Reshaping an antibody interface against a Clostridium septicum Mga domain protein

The target is the M protein trans-acting positive regulator (Mga) helix-turn-helix domain-containing protein of Clostridium septicum, and the sequence used here may be just one domain of it. The binder is an antibody Fv, made of heavy and light variable domains. All structures and binding effects described here are inferred by computation, and none has been measured.

Target sequence: MFKENLLESSEKIEIEILKTLYINNGNFSKYNFCNELHISFPTLKLYIKNINMMFSNHCNGQASIHIIKETILLKYKTDISLDNFISIYRKFIKI

Starting antibody: VH: EVQLVESGGGLVKPGGSLKLSCTASGFTFSTYAMSWVRQTPEKRLEWVAFILNDGGNSYYPDTVKGRFTISRDNAENTLYLQMSSLKSEDTAIYYCARERQGDADYWGLGTTLTVSS VL: DIQMTQSPSSLSASLGGRVTITCKASQDVREYLAWYQHKPGKGPRLLIHYASELAPGIPSRFSGSGSGRDYSFSISNLEPEDVATYYCLQVYDDMSFGAGTKLELK

Structure prediction before any mutation:
Amino acid sequence: MFKENLLESSEKIEIEILKTLYINNGNFSKYNFCNELHISFPTLKLYIKNINMMFSNHCNGQASIHIIKETILLKYKTDISLDNFISIYRKFIKI
Amino acid sequence: EVQLVESGGGLVKPGGSLKLSCTASGFTFSTYAMSWVRQTPEKRLEWVAFILNDGGNSYYPDTVKGRFTISRDNAENTLYLQMSSLKSEDTAIYYCARERQGDADYWGLGTTLTVSS
Amino acid sequence: DIQMTQSPSSLSASLGGRVTITCKASQDVREYLAWYQHKPGKGPRLLIHYASELAPGIPSRFSGSGSGRDYSFSISNLEPEDVATYYCLQVYDDMSFGAGTKLELK
Repeated sequence: MFKENLLESSEKIEIEILKTLYINNGNFSKYNFCNELHISFPTLKLYIKNINMMFSNHCNGQASIHIIKETILLKYKTDISLDNFISIYRKFIKI
Repeated sequence: EVQLVESGGGLVKPGGSLKLSCTASGFTFSTYAMSWVRQTPEKRLEWVAFILNDGGNSYYPDTVKGRFTISRDNAENTLYLQMSSLKSEDTAIYYCARERQGDADYWGLGTTLTVSS
Repeated sequence: DIQMTQSPSSLSASLGGRVTITCKASQDVREYLAWYQHKPGKGPRLLIHYASELAPGIPSRFSGSGSGRDYSFSISNLEPEDVATYYCLQVYDDMSFGAGTKLELK
């Protein structure tokens, strides 16, 4: 898709994390994220912090990502489609 | 239309082994984390195993660690619990549960394990 | 290991009435707390998750609240189908259940 191919590297990774968590119904392995994204766990934590700040600041805490042991957990309050969920996030990442 | 059907329970002597199965239908099994939870004769609920959607990561409480193994076959929509070195304290009804956003949102009817001399 | 102290252990109430059940966690569970209904011969049924959010298809006469270590669950307009045992569950660190509350009608 043309717009996604033009996104900055960090924003593309943030969207990939959200999509992966949504498709897997809110639970995904921290190790699989690090391996698949080719990043360290401290770097993954930074991406998660950024995602959580965007939802907290702009979406009334509608969604949040948590690290519980070896699991990355996505919580969101509204049953919405993947496209709409990603669209909400995209509105706030200034691209 | 979500269904989880446990099987394989029975009577086992202490020190024995048993494998439970859970067949899933009505949802895309391979995209959900799964868990086993048991209800003791005292009516307490206890988590006993958790496995991520791809089977690559599994977790256990200390009470069963090293004796129980959770596994899954995503091609057959089936969750397993291999239990060994069984103790009388393992007597319980064992439930298969689907995990969504960290919550067990659908549970089976359970299968009963009795560990008795 | 987070201990969940659920009270009361049993209670009896009249049709159409209201009951409240509490759970206290041994540490902050950040609202990662769920409430389940369990009837004999059936699997547990998720009623409330994230402390206060109704699960899909659950009537609004069920409610949950709380934060930190202190959580409450209430049923209003009690019906005969509400006779069950109710459990809280924290999912913040591992999973640990309260001991359960058996609800009976007078």

Residues are numbered sequentially along each chain, without an antibody numbering scheme. The site has two parts. One runs from target Ile23 to Asn32, passing from a helix through a loop and a strand, and is rich in asparagine. The other covers the strands and loops from Gly61 to Asp79, where hydrophobic Ile68 and Leu73 lie among His66, Glu70 and lysines 69, 75 and 77. Each mutant carries one replacement and is compared with the running best, initially the starting antibody.

Changing light tyrosine 32 to phenylalanine, in CDR-L1, is predicted to strengthen binding. The tyrosine hydrogen-bonds to target His66 and rests against His66 and Lys75. Phenylalanine gives up the hydrogen bond but extends its packing to Ile68 and Leu73, while the backbone of heavy Gly102 gains a hydrogen bond to target Asn27. A ring without a hydroxyl probably suits this partly hydrophobic patch better. The mutant becomes the running best.

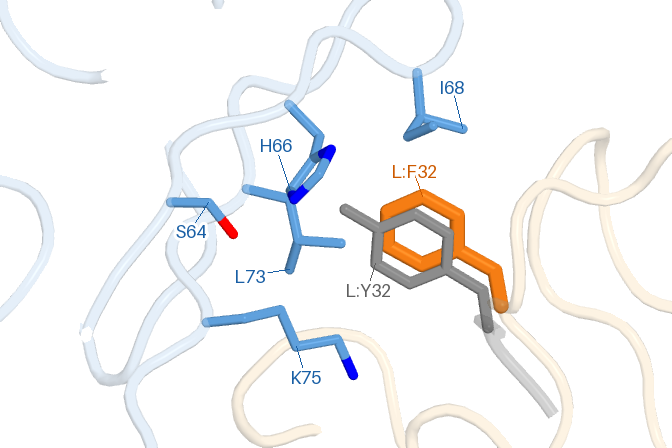
Light tyrosine 32 (gray, the old side chain) to phenylalanine (orange, the new one), with target Ser64, His66, Ile68, Leu73 and Lys75 in blue. Dashes in these pictures mark polar contacts in a single prediction; some don't hold up in repeat predictions, and the text doesn't count them.

With light aspartate 94 to glutamate, in CDR-L3, predicted affinity stays about level. Aspartate forms a salt bridge with target Lys69, whereas the longer glutamate finds no lasting contact. The bridge may be worth little, as is common for charge pairs exposed to water. Aspartate stays.

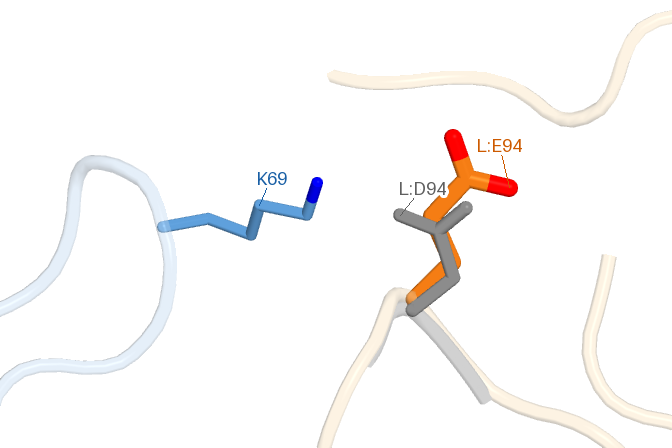
Light aspartate 94 to glutamate, with target Lys69.

Replacing heavy threonine 31 with tyrosine, in CDR-H1, is predicted to weaken binding greatly. Threonine hydrogen-bonds to target Asn25 through both backbone and side chain. The mutant cannot be placed on the target reliably, so its contacts are unknown, but a large ring presumably cannot reproduce that close polar fit. Threonine is retained.

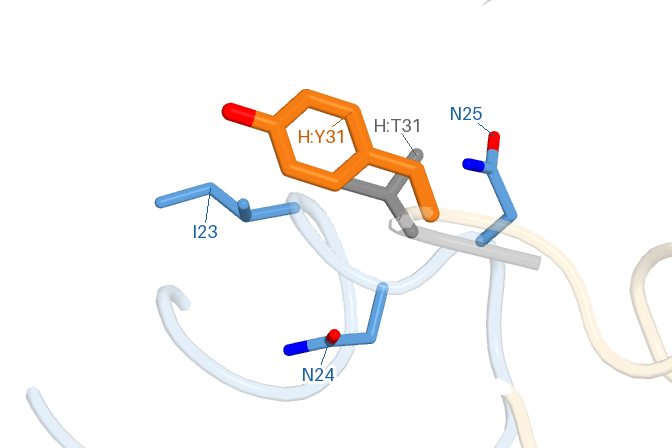
Heavy threonine 31 to tyrosine, with target Ile23, Asn24 and Asn25.

When light phenylalanine 32 goes to glutamine, the modelled interface deteriorates severely. Phenylalanine covers target His66, Ile68, Leu73 and Lys75, while the glutamine mutant yields no trustworthy bound arrangement. Together with the tyrosine result, this suggests a need for a flat, largely nonpolar surface that a flexible amide cannot supply. The running best keeps phenylalanine.

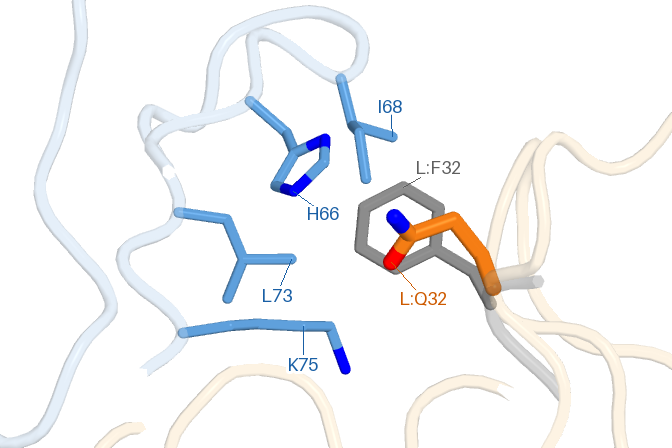
Light phenylalanine 32 to glutamine, with target His66, Ile68, Leu73 and Lys75.

The mutant taking light aspartate 94 to glutamine is predicted to bind about as well as the running best. Both the charge and the salt bridge to target Lys69 disappear, and glutamine makes no consistent contact instead. As with glutamate, the bridge seems dispensable. The replacement is not adopted.

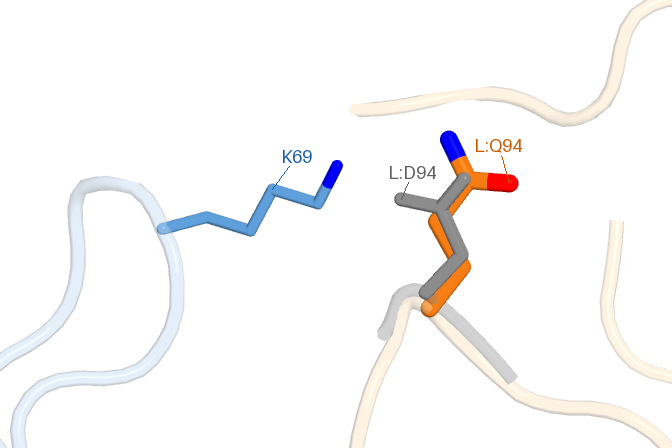
Light aspartate 94 to glutamine, with target Lys69.

Light tyrosine 50 to phenylalanine, in CDR-L2, makes little difference to predicted binding. In the running best, tyrosine lies against target Lys75. Phenylalanine touches both Lys75 and Lys77, but light Phe32 loses contact with target Ile68. Either ring can support the hydrocarbon part of a lysine, so the hydroxyl appears unimportant. Tyrosine remains.

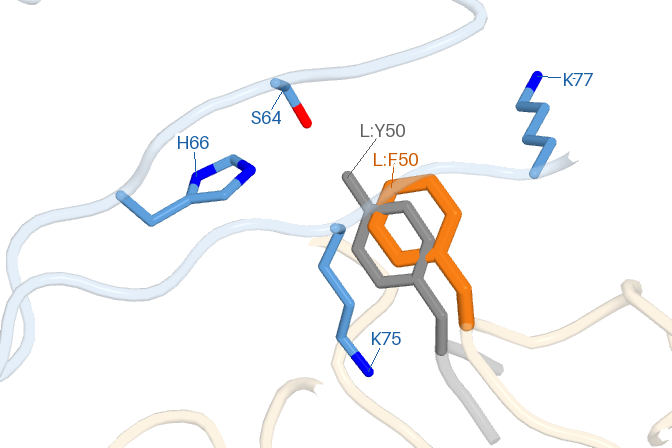
Light tyrosine 50 to phenylalanine, with target Ser64, His66, Lys75 and Lys77.

Changing heavy asparagine 57 to threonine, in CDR-H2, is predicted to boost binding. Asparagine hydrogen-bonds to target Ser29, while threonine only grazes Ser29 and Glu70. The gains appear at nearby heavy Tyr59, which now packs against target Lys69 and hydrogen-bonds to Thr71 and the backbone of Glu70. The compact threonine may let its neighbor settle onto the target. This replacement is carried forward.

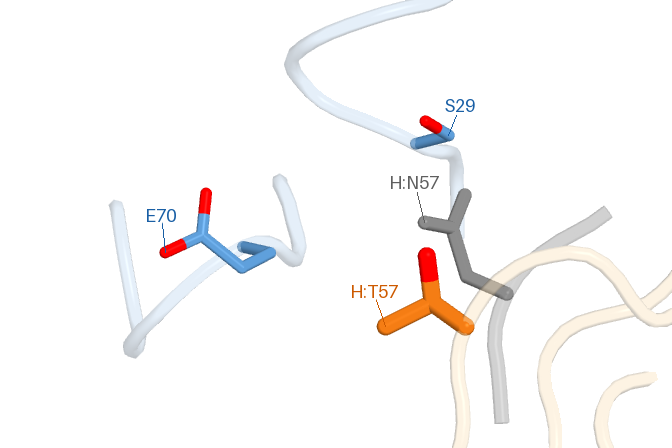
Heavy asparagine 57 to threonine, with target Ser29 and Glu70.

Predicted affinity hardly moves with light arginine 30 to threonine, in CDR-L1. Arginine just brushes target His66, and threonine has no stable contact, so the position seems peripheral. The running best is unchanged.

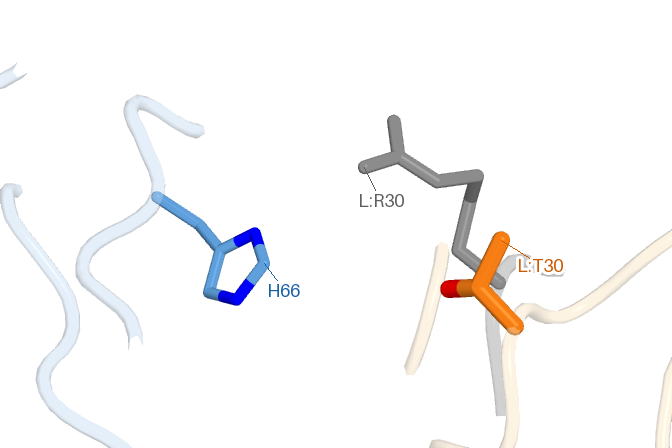
Light arginine 30 to threonine, with target His66.

Light aspartate 93 to glutamate, in CDR-L3, leaves the modelled interface about as good as before. Aspartate makes only glancing contact with target Lys69, and the longer acid does not turn this into a salt bridge or any other persistent contact. Aspartate is kept.

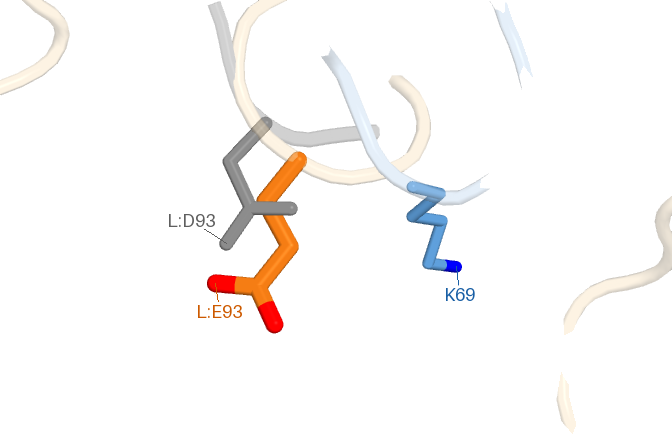
Light aspartate 93 to glutamate, with target Lys69.

On changing heavy glutamate 99 to asparagine, in CDR-H3, predicted affinity rises. Both side chains barely reach target Asn25 and Asn27, so direct contacts do not explain the result. Elsewhere, heavy Asn53 gains hydrogen bonds to the backbone of target Asn24 and Asn27, and light Tyr50 gains packing against Lys75. A shorter, neutral residue may sit more easily beside this uncharged polar patch. The mutant is the new running best.

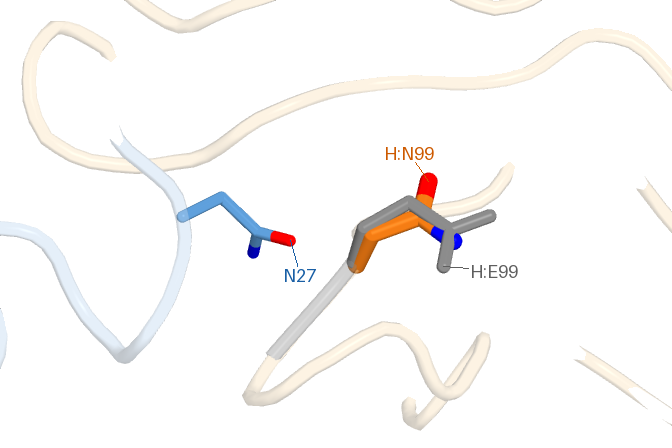
Heavy glutamate 99 to asparagine, with target Asn27.

With heavy threonine 57 to phenylalanine, the antibody is predicted to bind much worse. Threonine by now packs against target Glu70, and so does phenylalanine. However, heavy Asn53 loses its hydrogen bonds to the backbone of target Asn24 and Asn27, and heavy Tyr59 loses its bond to the backbone of Glu70. The bulky ring probably displaces the surrounding loop, and it is discarded.

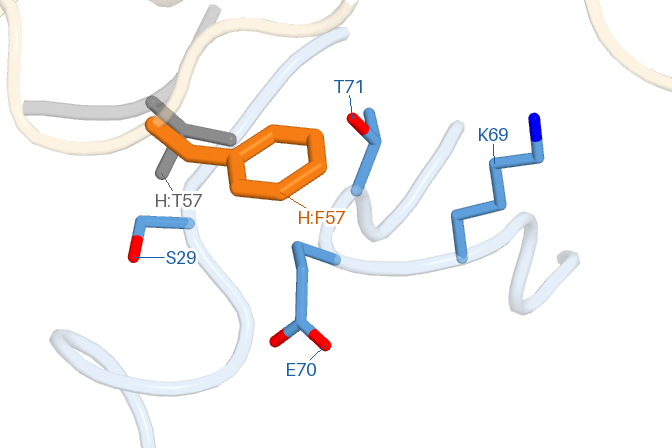
Heavy threonine 57 to phenylalanine, with target Ser29, Lys69, Glu70 and Thr71.

Heavy glycine 102 to phenylalanine, in CDR-H3, is predicted to diminish binding sharply. Glycine's backbone hydrogen bond to target Asn27 gives way to ring packing against Asn27, Ile68, Thr71 and Leu73. Meanwhile CDR-H2 loses contacts: heavy Leu52 with target Thr71, heavy Asn53 with the Asn27 backbone, and heavy Thr57 with Glu70. The ring may act as a wedge, making contacts of its own at its neighbors' expense. Glycine stays.

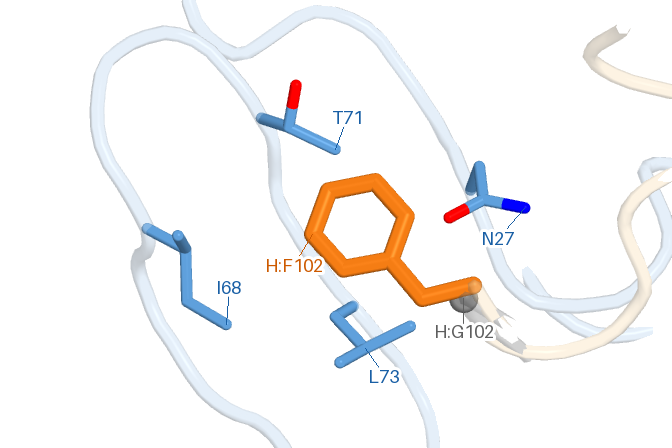
Heavy glycine 102 to phenylalanine, with target Asn27, Ile68, Thr71 and Leu73.

Predicted affinity falls steeply with heavy threonine 57 to lysine. Like threonine, lysine packs against target Glu70, forming no salt bridge despite the opposite charges. Heavy Asn53 again loses its bonds to the backbone of target Asn24 and Asn27, and light Phe32 loses contact with Ile68. The residues tried here point to a preference for a compact side chain, so threonine remains.

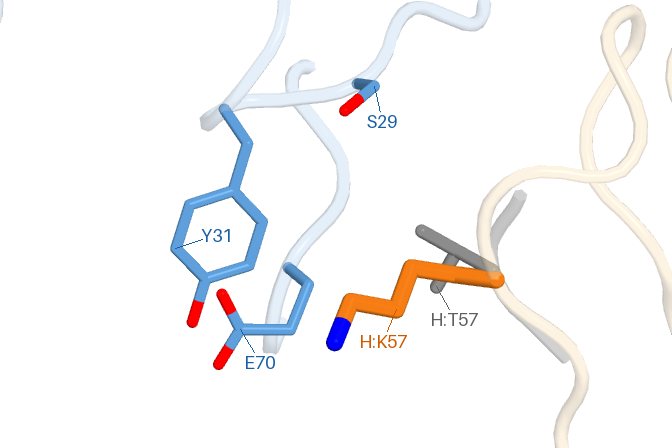
Heavy threonine 57 to lysine, with target Ser29, Tyr31 and Glu70.

The modelled interface deteriorates greatly when heavy threonine 31 changes to isoleucine. The backbone hydrogen bond to target Asn25 survives, but the side-chain bond goes with the hydroxyl. Heavy Gly102 also loses its bond to target Asn27, and light Phe32 its contact with Ile68. Isoleucine shares threonine's branching and tyrosine has a hydroxyl, yet neither substitutes, suggesting that the position needs a hydroxyl on a short side chain. Threonine is kept.

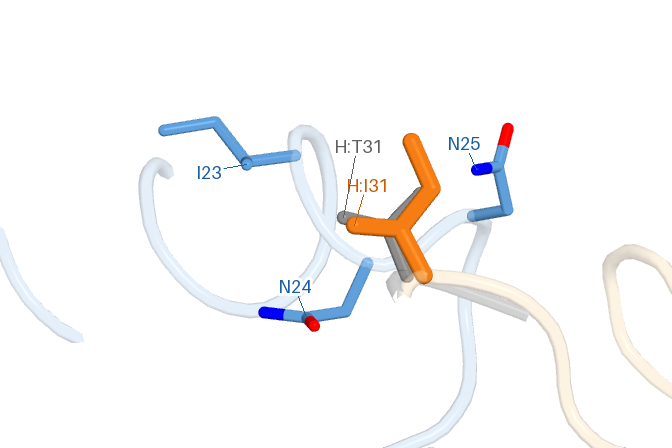
Heavy threonine 31 to isoleucine, with target Ile23, Asn24 and Asn25.

With light serine 52 to aspartate, in CDR-L2, the modelled interface improves. Serine has no regular partner on the target, whereas aspartate forms a salt bridge with Lys77, and light Glu31 now pairs with the same lysine. Light Tyr50 gains packing against target Tyr76, and heavy Leu52 against Asn27. The added charge pairing plausibly outweighs the loss of heavy Asn53's bonds to the backbone of target Asn24 and Asn27, and of light Phe32's contact with Ile68. The replacement is adopted.

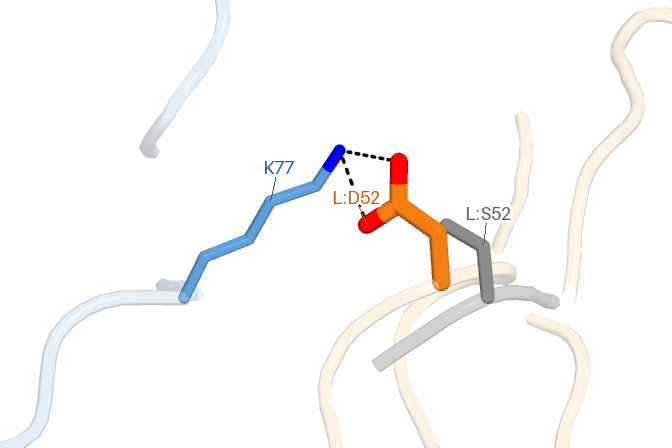
Light serine 52 to aspartate, with target Lys77.

The best design overall combines light tyrosine 32 to phenylalanine, heavy asparagine 57 to threonine, heavy glutamate 99 to asparagine and light serine 52 to aspartate. It is predicted to bind far better than the starting antibody, and its interface is modelled with confidence.

Final antibody: VH: EVQLVESGGGLVKPGGSLKLSCTASGFTFSTYAMSWVRQTPEKRLEWVAFILNDGGTSYYPDTVKGRFTISRDNAENTLYLQMSSLKSEDTAIYYCARNRQGDADYWGLGTTLTVSS VL: DIQMTQSPSSLSASLGGRVTITCKASQDVREFLAWYQHKPGKGPRLLIHYADELAPGIPSRFSGSGSGRDYSFSISNLEPEDVATYYCLQVYDDMSFGAGTKLELK

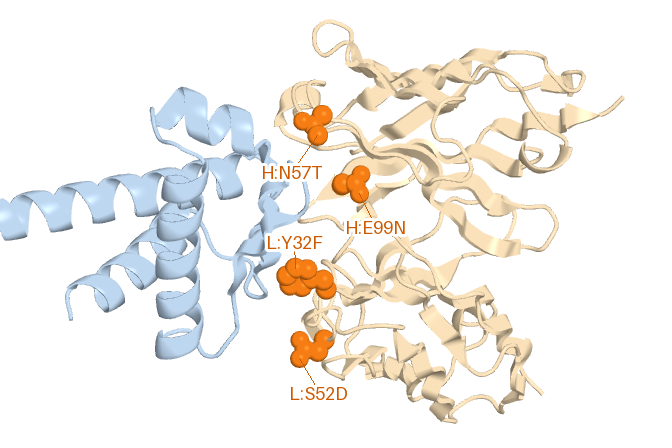
The final complex, with the target in pale blue, the antibody in pale orange and the side chains that differ from the start as orange spheres.

Against this target, the predictions favor a close polar fit around Asn25 and Asn27, with a short hydroxyl side chain at heavy 31, glycine at heavy 102 and asparagine over glutamate at heavy 99. Heavy Tyr32 and Gln101 also hydrogen-bond to target Asn25, though neither was varied. Near target Glu70, they favor compact threonine at heavy 57, alongside the hydrogen bonds of heavy Tyr59.

They also favor a nonpolar aromatic ring at light 32 against target His66, Leu73 and Lys75, and an acid at light 52 facing Lys77. Light 50 accepts either ring tried, and the replacements at light 30, 93 and 94 matter little. What the predictions disfavor is bulk at heavy 57 or 102, tyrosine or isoleucine at heavy 31, and glutamine in place of the ring at light 32.